The target is an ABM domain-containing protein from Paenibacillus, possibly a single domain of it.

Target sequence: MYICFVEYKIEDRYLNAYRDFMKEAKGQYSNMNIYEGTDQHGLFVELWQSESGEGAQQIKEERCSEHSSFAAVGEWISGGASKLHAWVFKPF

Starting minibinder: SKERAEALYEEAIELARELAKAEGKDPLFRTLGKILIKMLEEYDPDSEDYEEFLEDQVEIARRALKRYREKLAQQ

Structure prediction before any mutation:
Amino acid sequence: MYICFVEYKIEDRYLNAYRDFMKEAKGQYSNMNIYEGTDQHGLFVELWQSESGEGAQQIKEERCSEHSSFAAVGEWISGGASKLHAWVFKPF
Amino acid sequence: SKERAEALYEEAIELARELAKAEGKDPLFRTLGKILIKMLEEYDPDSEDYEEFLEDQVEIARRALKRYREKLAQQ
């Protein structure tokens, strides 16, 4: 199982709105789990799953693209959308 | 200024209301519209960052509507 790992920090003033948005968004994607940081306030991590490296790479590209449904809320990311980071991991 | 803030608010809320009526396979446009309306109604207009807050929501709503309309045109 390959993983696309995505991380970003949400500005405090947008946290409640972002949580509401992601509660709806996560219900649309059975292959994604989202987590809030317990030590870093406002940090979010998304773990996307794919059976192939190519599939995980496509997820990364779509998640980082301006065409993503998530791209619209990029203004809520601390430091702007460019501070979203993503990586693909292969199974060990 | 208060005049600029009023103009930004009217643009943001108008765009958010249009998003909240969005239809189609991707419900996130409609969800975003509803969230933006709630934020605009609840945000403290006396906050020091009020104009910046409004500018952010206008930009978000404009980008989301553009994407929504592009997806409709693909049908």
């Amino acid at each position: 199982m390959y993983i696309c790992f995505v991380e970003y920090k949400i500005e405090d003033r947008y946290l409640n709105a972002y949580r509401d948005f992601m509660k709806e968004a996560k219900g649309q994607y059975s292959n994604m789990n989202i987590y809030e940081g317990t030590d870093q306030h406002g940090l979010f991590v998304e773990l996307w799953q794919s059976e192939s490296g190519e599939g995980a790479q496509q997820i990364k590209e779509e998640r980082c693209s301006e065409h993503s449904s998530f791209a619209a809320v990029g203004e809520w990311i601390s430091g702007g959308a460019s501070k979203l980071h993503a990586w693909v991991f292969k199974p060990f | 200024s208060k005049e600029r803030a009023e103009a930004l608010y009217e643009e943001a809320i108008e765009l958010a209301r249009e998003l909240a009526k969005a239809e189609g396979k991707d419900p996130l446009f409609r969800t975003l519209g509803k969230i933006l309306i709630k934020m605009l109604e609840e945000y403290d207009p006396d906050s020091e960052d009020y104009e910046e807050f409004l500018e952010d929501q206008v930009e978000i709503a404009r980008r989301a509507l553009k994407r929504y309309r592009e997806k409709l045109a693909q049908q």

All structures and effects on binding described here were computed, not measured.

The first trial, I35L+D56L+E59Q, brought a large predicted loss, and the starting design remained the running best. In binder helix 2, I35 had rested against target A17, D20 and F21, but leucine no longer reached A17. In helix 3, D56L gave up a salt bridge to target R13 and a hydrogen bond to Y14, while Q59 drew away from target E75. Removing two acids near E75 should have eased repulsion, so the lost contacts probably outweighed that relief.

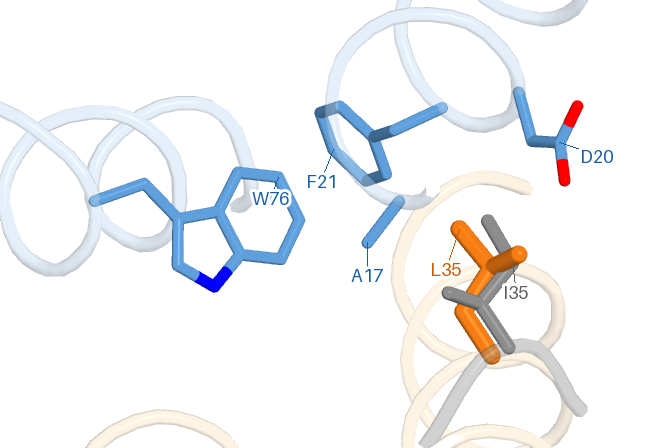
I35L with target A17, D20, F21 and W76; in close-ups the old side chain is gray, the new one orange and the target's residues blue. Each close-up shows one of several predicted models, with close polar atoms joined by dashes; the text follows the consensus of the predictions, so the two can differ.

With E59T, predicted affinity increased, and this design became the running best. E59, in binder helix 3, had placed its negative charge beside target E75. Threonine kept the contact without the charge, which likely relieved repulsion. Binder R67 also moved its hydrogen bond from the backbone of target H67 to that of E66 and came against A71.

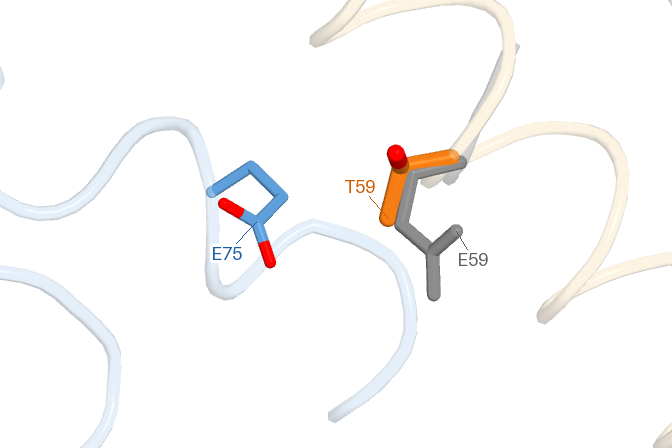
E59T with target E75.

I35L on its own was predicted to destabilize the complex greatly and was dropped. Leucine again touched target D20 and F21 but missed A17. The two side chains are equal in size and similarly hydrophobic, so the difference was probably one of shape: isoleucine branches closer to the backbone. This change could account for much of the first trial's loss.

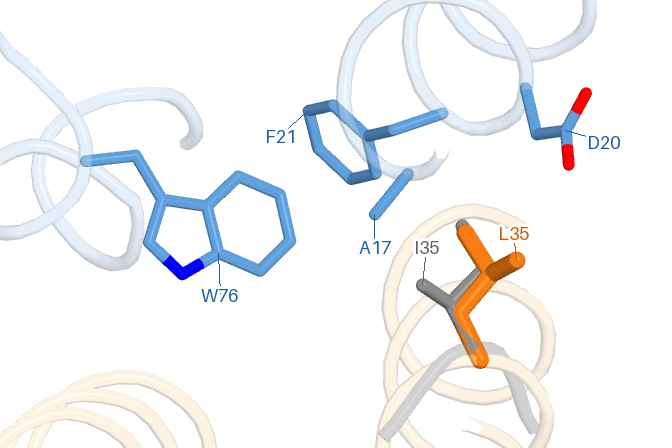
I35L with target A17, D20, F21 and W76.

A64Y left predicted affinity about the same and was not kept. The alanine in binder helix 3 had only grazed target A72, whereas tyrosine lay against A71, A72 and E75 and hydrogen bonded to them. However, binder L32 lost target F21 and V73, and binder M39 lost W76. The new contacts may have been offset by poorer seating of helix 2.

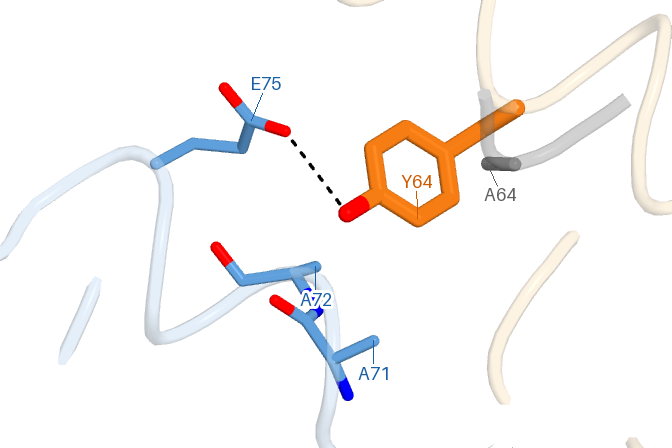
A64Y with target A71, A72 and E75.

Predicted affinity decreased with D49S, so the aspartate stayed. From a binder loop, D49 had formed a salt bridge with target R13, which the short, neutral serine hardly reached. Losing that charge pair is the simplest explanation, although binder L32 and I60 also parted from target V73.

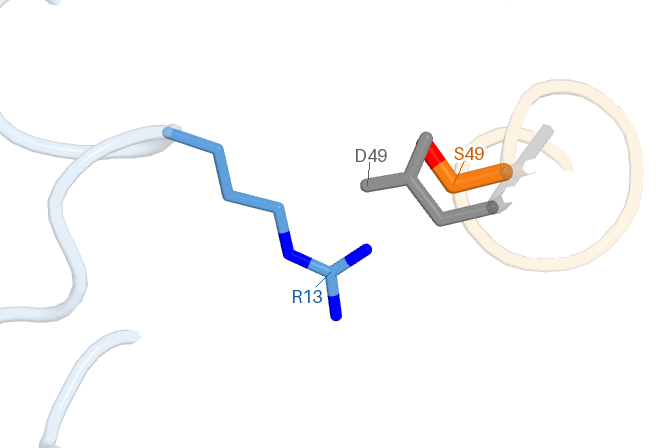
D49S with target R13.

P27S+S47A+T59I gave a predicted gain and became the running best. In binder helix 2, P27 had simply leaned on target Q28, while serine hydrogen bonded to E24 and Q28. Replacing proline also frees a backbone NH for bonding. Loop position 47 had no lasting contact before or after, and I59 in helix 3 let go of target E75. Elsewhere, binder L28 reached target F70 and binder K38 paired with D20. The new bonds at 27 are a plausible cause, but none of these changes was tested alone.

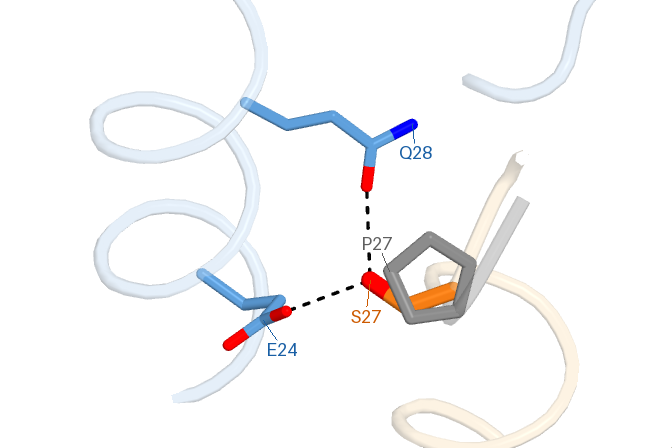
P27S with target E24 and Q28.

E70A was predicted to stabilize the complex and was carried into the running best. The glutamate in binder helix 3 had made only glancing contact with H67, in a target loop. Alanine settled against that histidine, as did binder R67, although hydrogen bonds to target E66 and S69 were lost. A small side chain may let the helix approach more closely, and it also removes an acid near target E66.

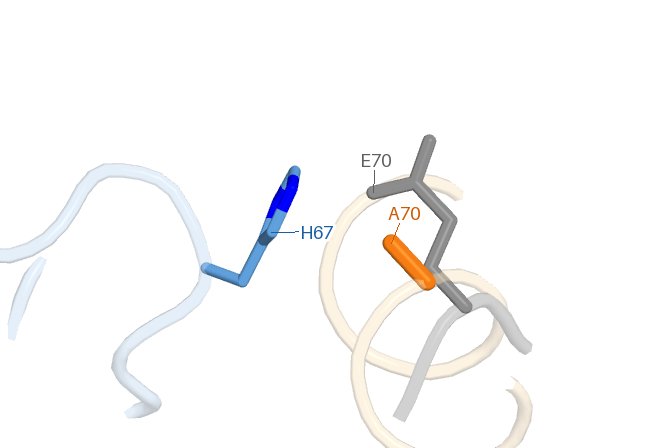
E70A with target H67.

F29L+L32I+D56A lowered predicted affinity and was set aside. In binder helix 2, leucine at 29 largely lost the phenylalanine's contact with target S69. Isoleucine at 32 kept target F21 but exchanged A72 and W76 for V73. In helix 3, A56 could not maintain the salt bridge to target R13, though binder E52 formed one. Any of these changes could have contributed.

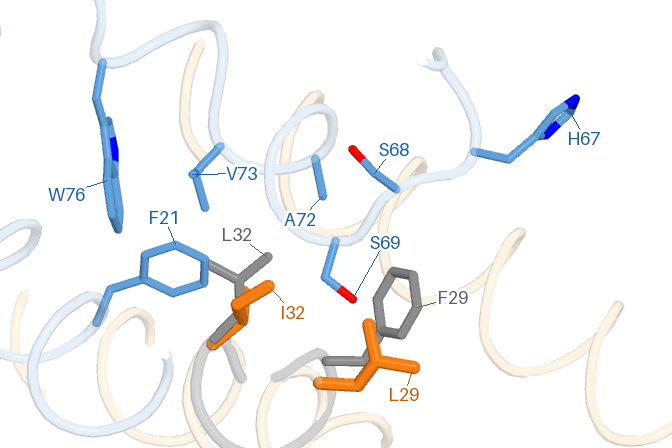
L32I and F29L with nearby target residues, including F21, S69, A72, V73 and W76.

A large predicted loss followed L28V+I35Q+A70H, which was discarded. L28 in binder helix 2 had spanned target F21, E24, A25, S69 and F70, and the shorter valine retained only F21 and S69. Q35 put a polar amide beside target F21 and lost A17. In helix 3, the bulkier H70 scarcely met target H67. Thinner hydrophobic packing along helix 2 is a likely cause, though the effects cannot be separated.

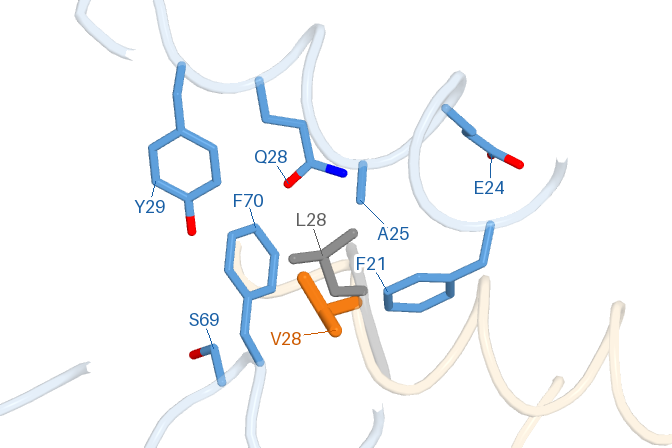
L28V with surrounding target residues, including F21, E24, A25, S69 and F70.

R67H produced a predicted loss, and the running best kept its arginine. From binder helix 3, R67 had lain along target H67 and A71 and formed a salt bridge with E75. The new histidine still touched target H67 and hydrogen bonded to the backbone of E66 and S68. Being shorter and mostly uncharged, it apparently could not make up for the salt bridge and the A71 contact.

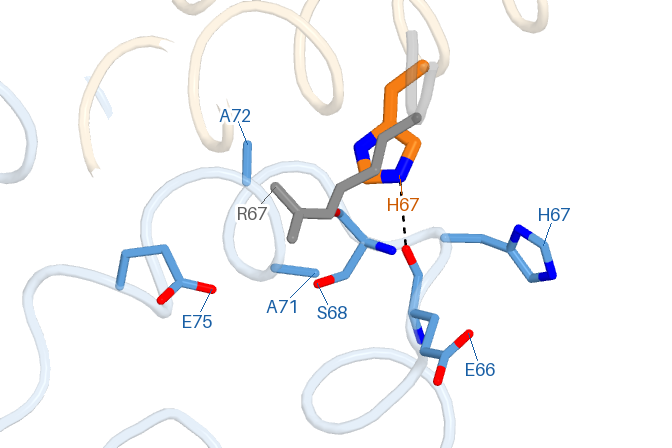
R67H with nearby target residues, including E66, H67, S68, A71 and E75.

For F29M, predicted affinity fell, and the change was not adopted. The ring of F29 in binder helix 2 had rested on target S69, whereas methionine merely brushed F21. Binder D26 also lost its hydrogen bonds to target Q28 and S69. The rigid ring may help hold this end of the helix in place better than a flexible chain can.

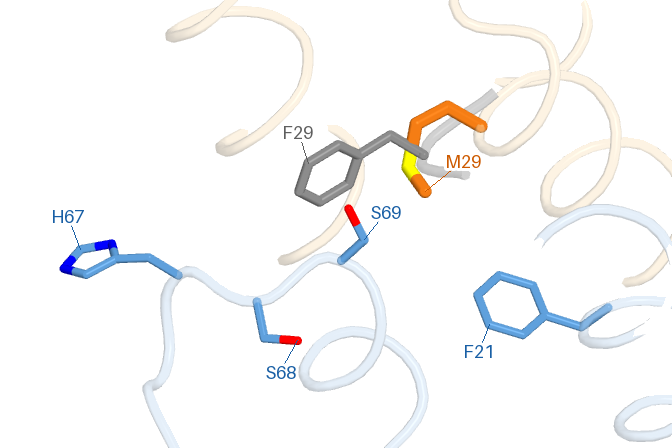
F29M with target F21, H67, S68 and S69.

D26S was predicted to destabilize the complex and was likewise dropped. D26, in the binder loop leading into helix 2, had hydrogen bonded to target Q28 and S69. Serine made no lasting contact, and binder S27 and F29 lost contacts as well. The longer carboxylate seems to anchor its neighbours along with itself.

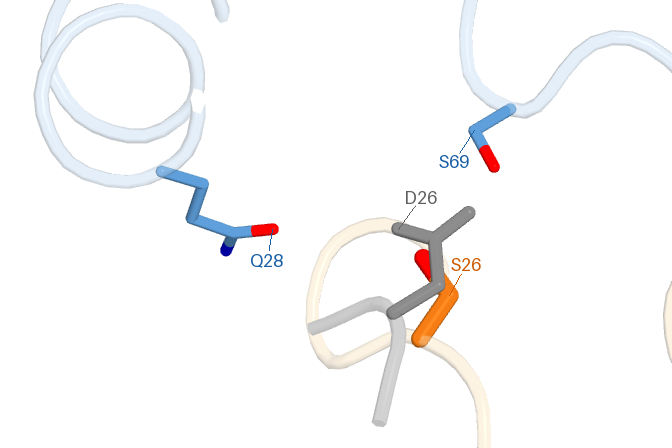
D26S with target Q28 and S69.

With S27Y+L28F+F53Q, predicted affinity decreased sharply, leaving the running best unchanged. In binder helix 2, Y27 leaned on target Q28 without the serine's hydrogen bonds, and F28 lost target E24 and A25. Binder L32 also came off target F21. Position 53 in helix 3 went from a faint contact with target R13 to nothing persistent. Two adjacent rings may have crowded the start of helix 2, but neither was tested alone.

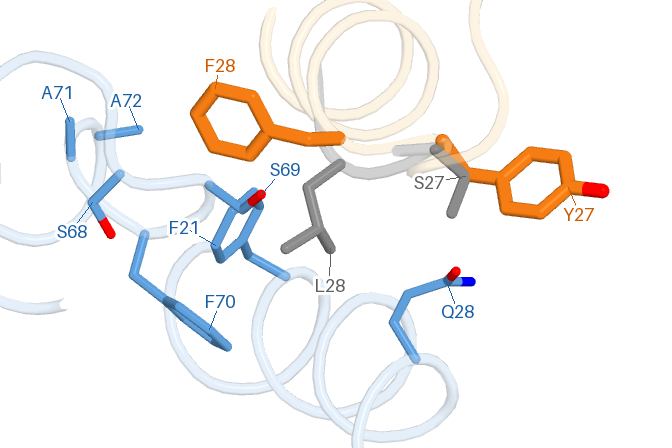
L28F and S27Y with nearby target residues, including F21, Q28, S69 and F70.

I35E was predicted to destabilize the complex severely and was not retained. Glutamate in this helix 2 position still touched target A17 and D20, but it lost the F21 ring and set a negative charge next to D20. Repulsion and lost hydrophobic contact probably acted together. Since leucine had also fared poorly, the site appears sensitive to both shape and chemistry.

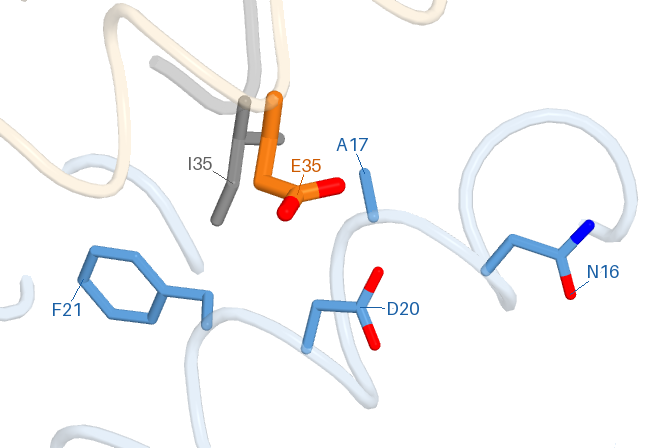
I35E with target N16, A17, D20 and F21.

L28I+I35V+R67V resulted in a large predicted loss and went no further. In binder helix 2, I28 kept most of the leucine's partners but lost target E24. V35 touched the same residues as isoleucine, though with one carbon fewer to fill the space. In helix 3, V67 kept target H67 but gave up A71 and the E75 salt bridge. That echoed R67H, although looser packing at 28 and 35 may have added to the loss.

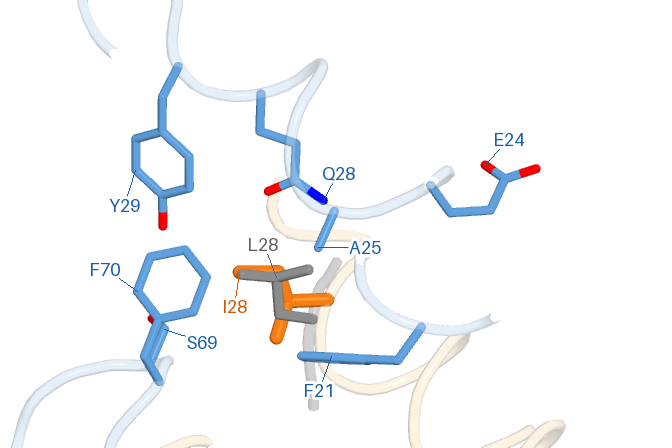
L28I with surrounding target residues, including F21, E24, A25, S69 and F70.

Predicted affinity dropped steeply with T31L+F53E+R67M, so none of these was kept. In binder helix 2, L31 extended the threonine's contact with target E24 to F21 and A25. In helix 3, E53 gained a salt bridge to target R13, and M67 spread over target H67, S69, A71 and A72. These added contacts do not explain the result. The cost may lie in the missing salt bridge from 67 to target E75 and in hydrogen bonds lost by binder D26 and S27.

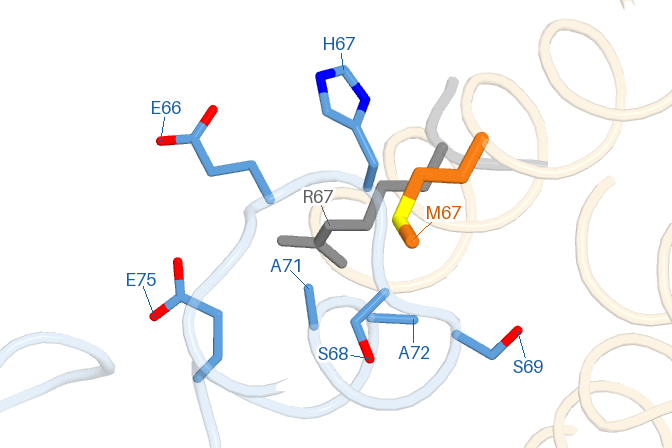
R67M with nearby target residues, including H67, S69, A71, A72 and E75.

S27V made no appreciable difference to predicted affinity, and serine stayed. At the start of binder helix 2, valine gave up the side-chain hydrogen bonds to target E24 and Q28 but preserved the backbone bond to Q28. The hydroxyl therefore seems dispensable. If P27S helped earlier, removing the proline may have been what mattered.

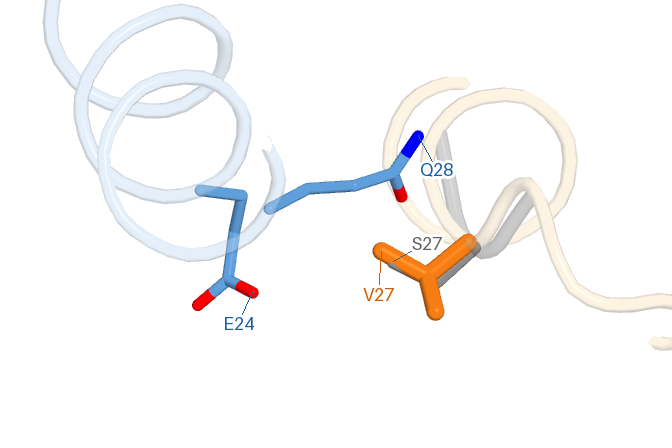
S27V with target E24 and Q28.

Y43E was about neutral for predicted affinity and was not carried forward. The tyrosine, in a binder loop, had hardly met target R13, and glutamate formed a salt bridge with it. Binder D56 lost its own bridge to R13, so the arginine appears to have just swapped partners.

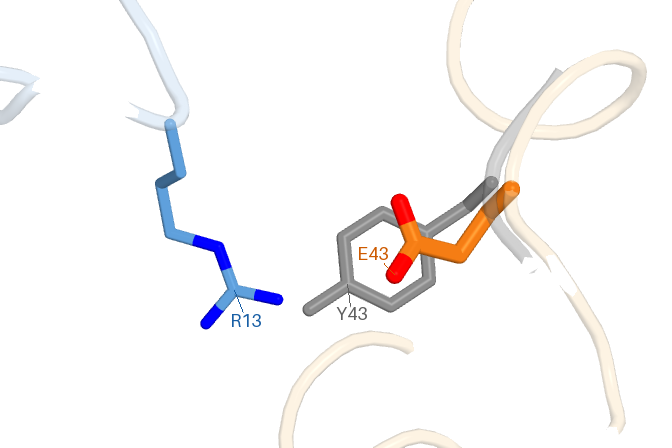
Y43E with target R13.

R17K also left predicted affinity essentially unchanged and was not kept. Neither side chain at this position in binder helix 1 made a lasting contact with the target. Exchanging one positive residue for another away from the interface would be expected to do little.

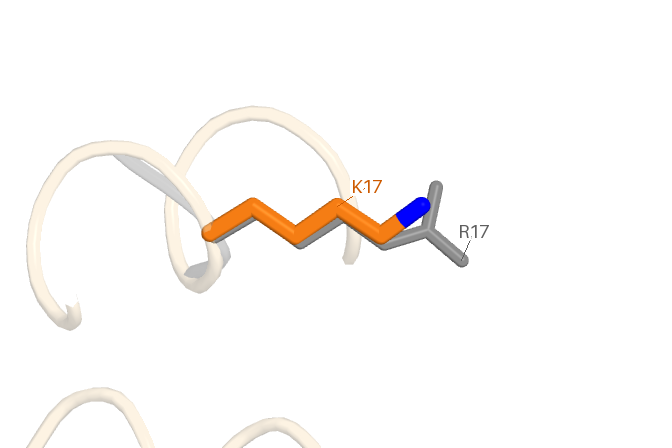
R17K, with no target residue close enough to be drawn.

The best design overall was the one reached with E70A, carrying P27S+S47A+E59I+E70A relative to the start. Its predicted affinity was far higher than the starting design's, and its interface was modelled with confidence.

Final sequence: SKERAEALYEEAIELARELAKAEGKDSLFRTLGKILIKMLEEYDPDAEDYEEFLEDQVIIARRALKRYRAKLAQQ

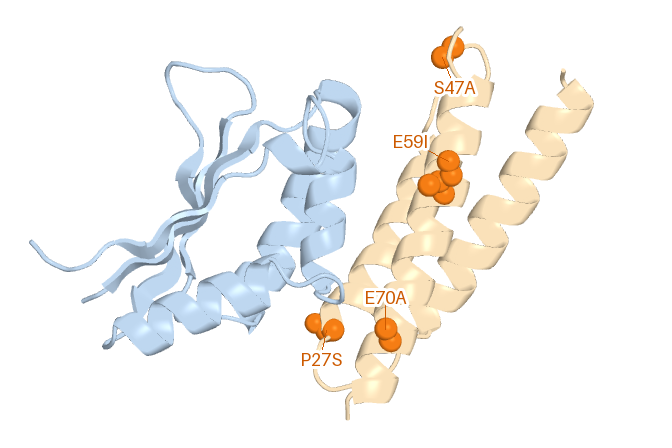
The final complex, with the target pale blue, the binder pale orange and the side chains that differ from the start as orange spheres.

Against this target, the predictions favor closely fitted hydrophobic side chains on binder helix 2: L28 and L32 around target F21, I35 against A17, D20 and F21, and M39 against Y14 and A17. The evidence was strongest for isoleucine at 35, where both leucine and glutamate caused large predicted losses. Leucine at 28 and 32 was replaced only in combined trials, all unfavorable. At the start of this helix, the predictions favor D26 bonding to target Q28 and S69, with F29 against S69. Position 27 accepted serine or valine, each with a backbone bond to Q28.

On helix 3, they favor a long, positive R67 that reaches target E75, which binder R63 also paired with, as well as a neutral residue at 59 and a small one at 70 beside target H67. The acids that can face target R13, D49 and D56, are worth keeping, though only D49 was tested alone and only D56 held a bridge in the final model. An extra acid there brought no predicted gain. The things to avoid are negative charges next to target D20 or E75, a different shape at 35, and added contacts that come at the expense of those already seating helix 2.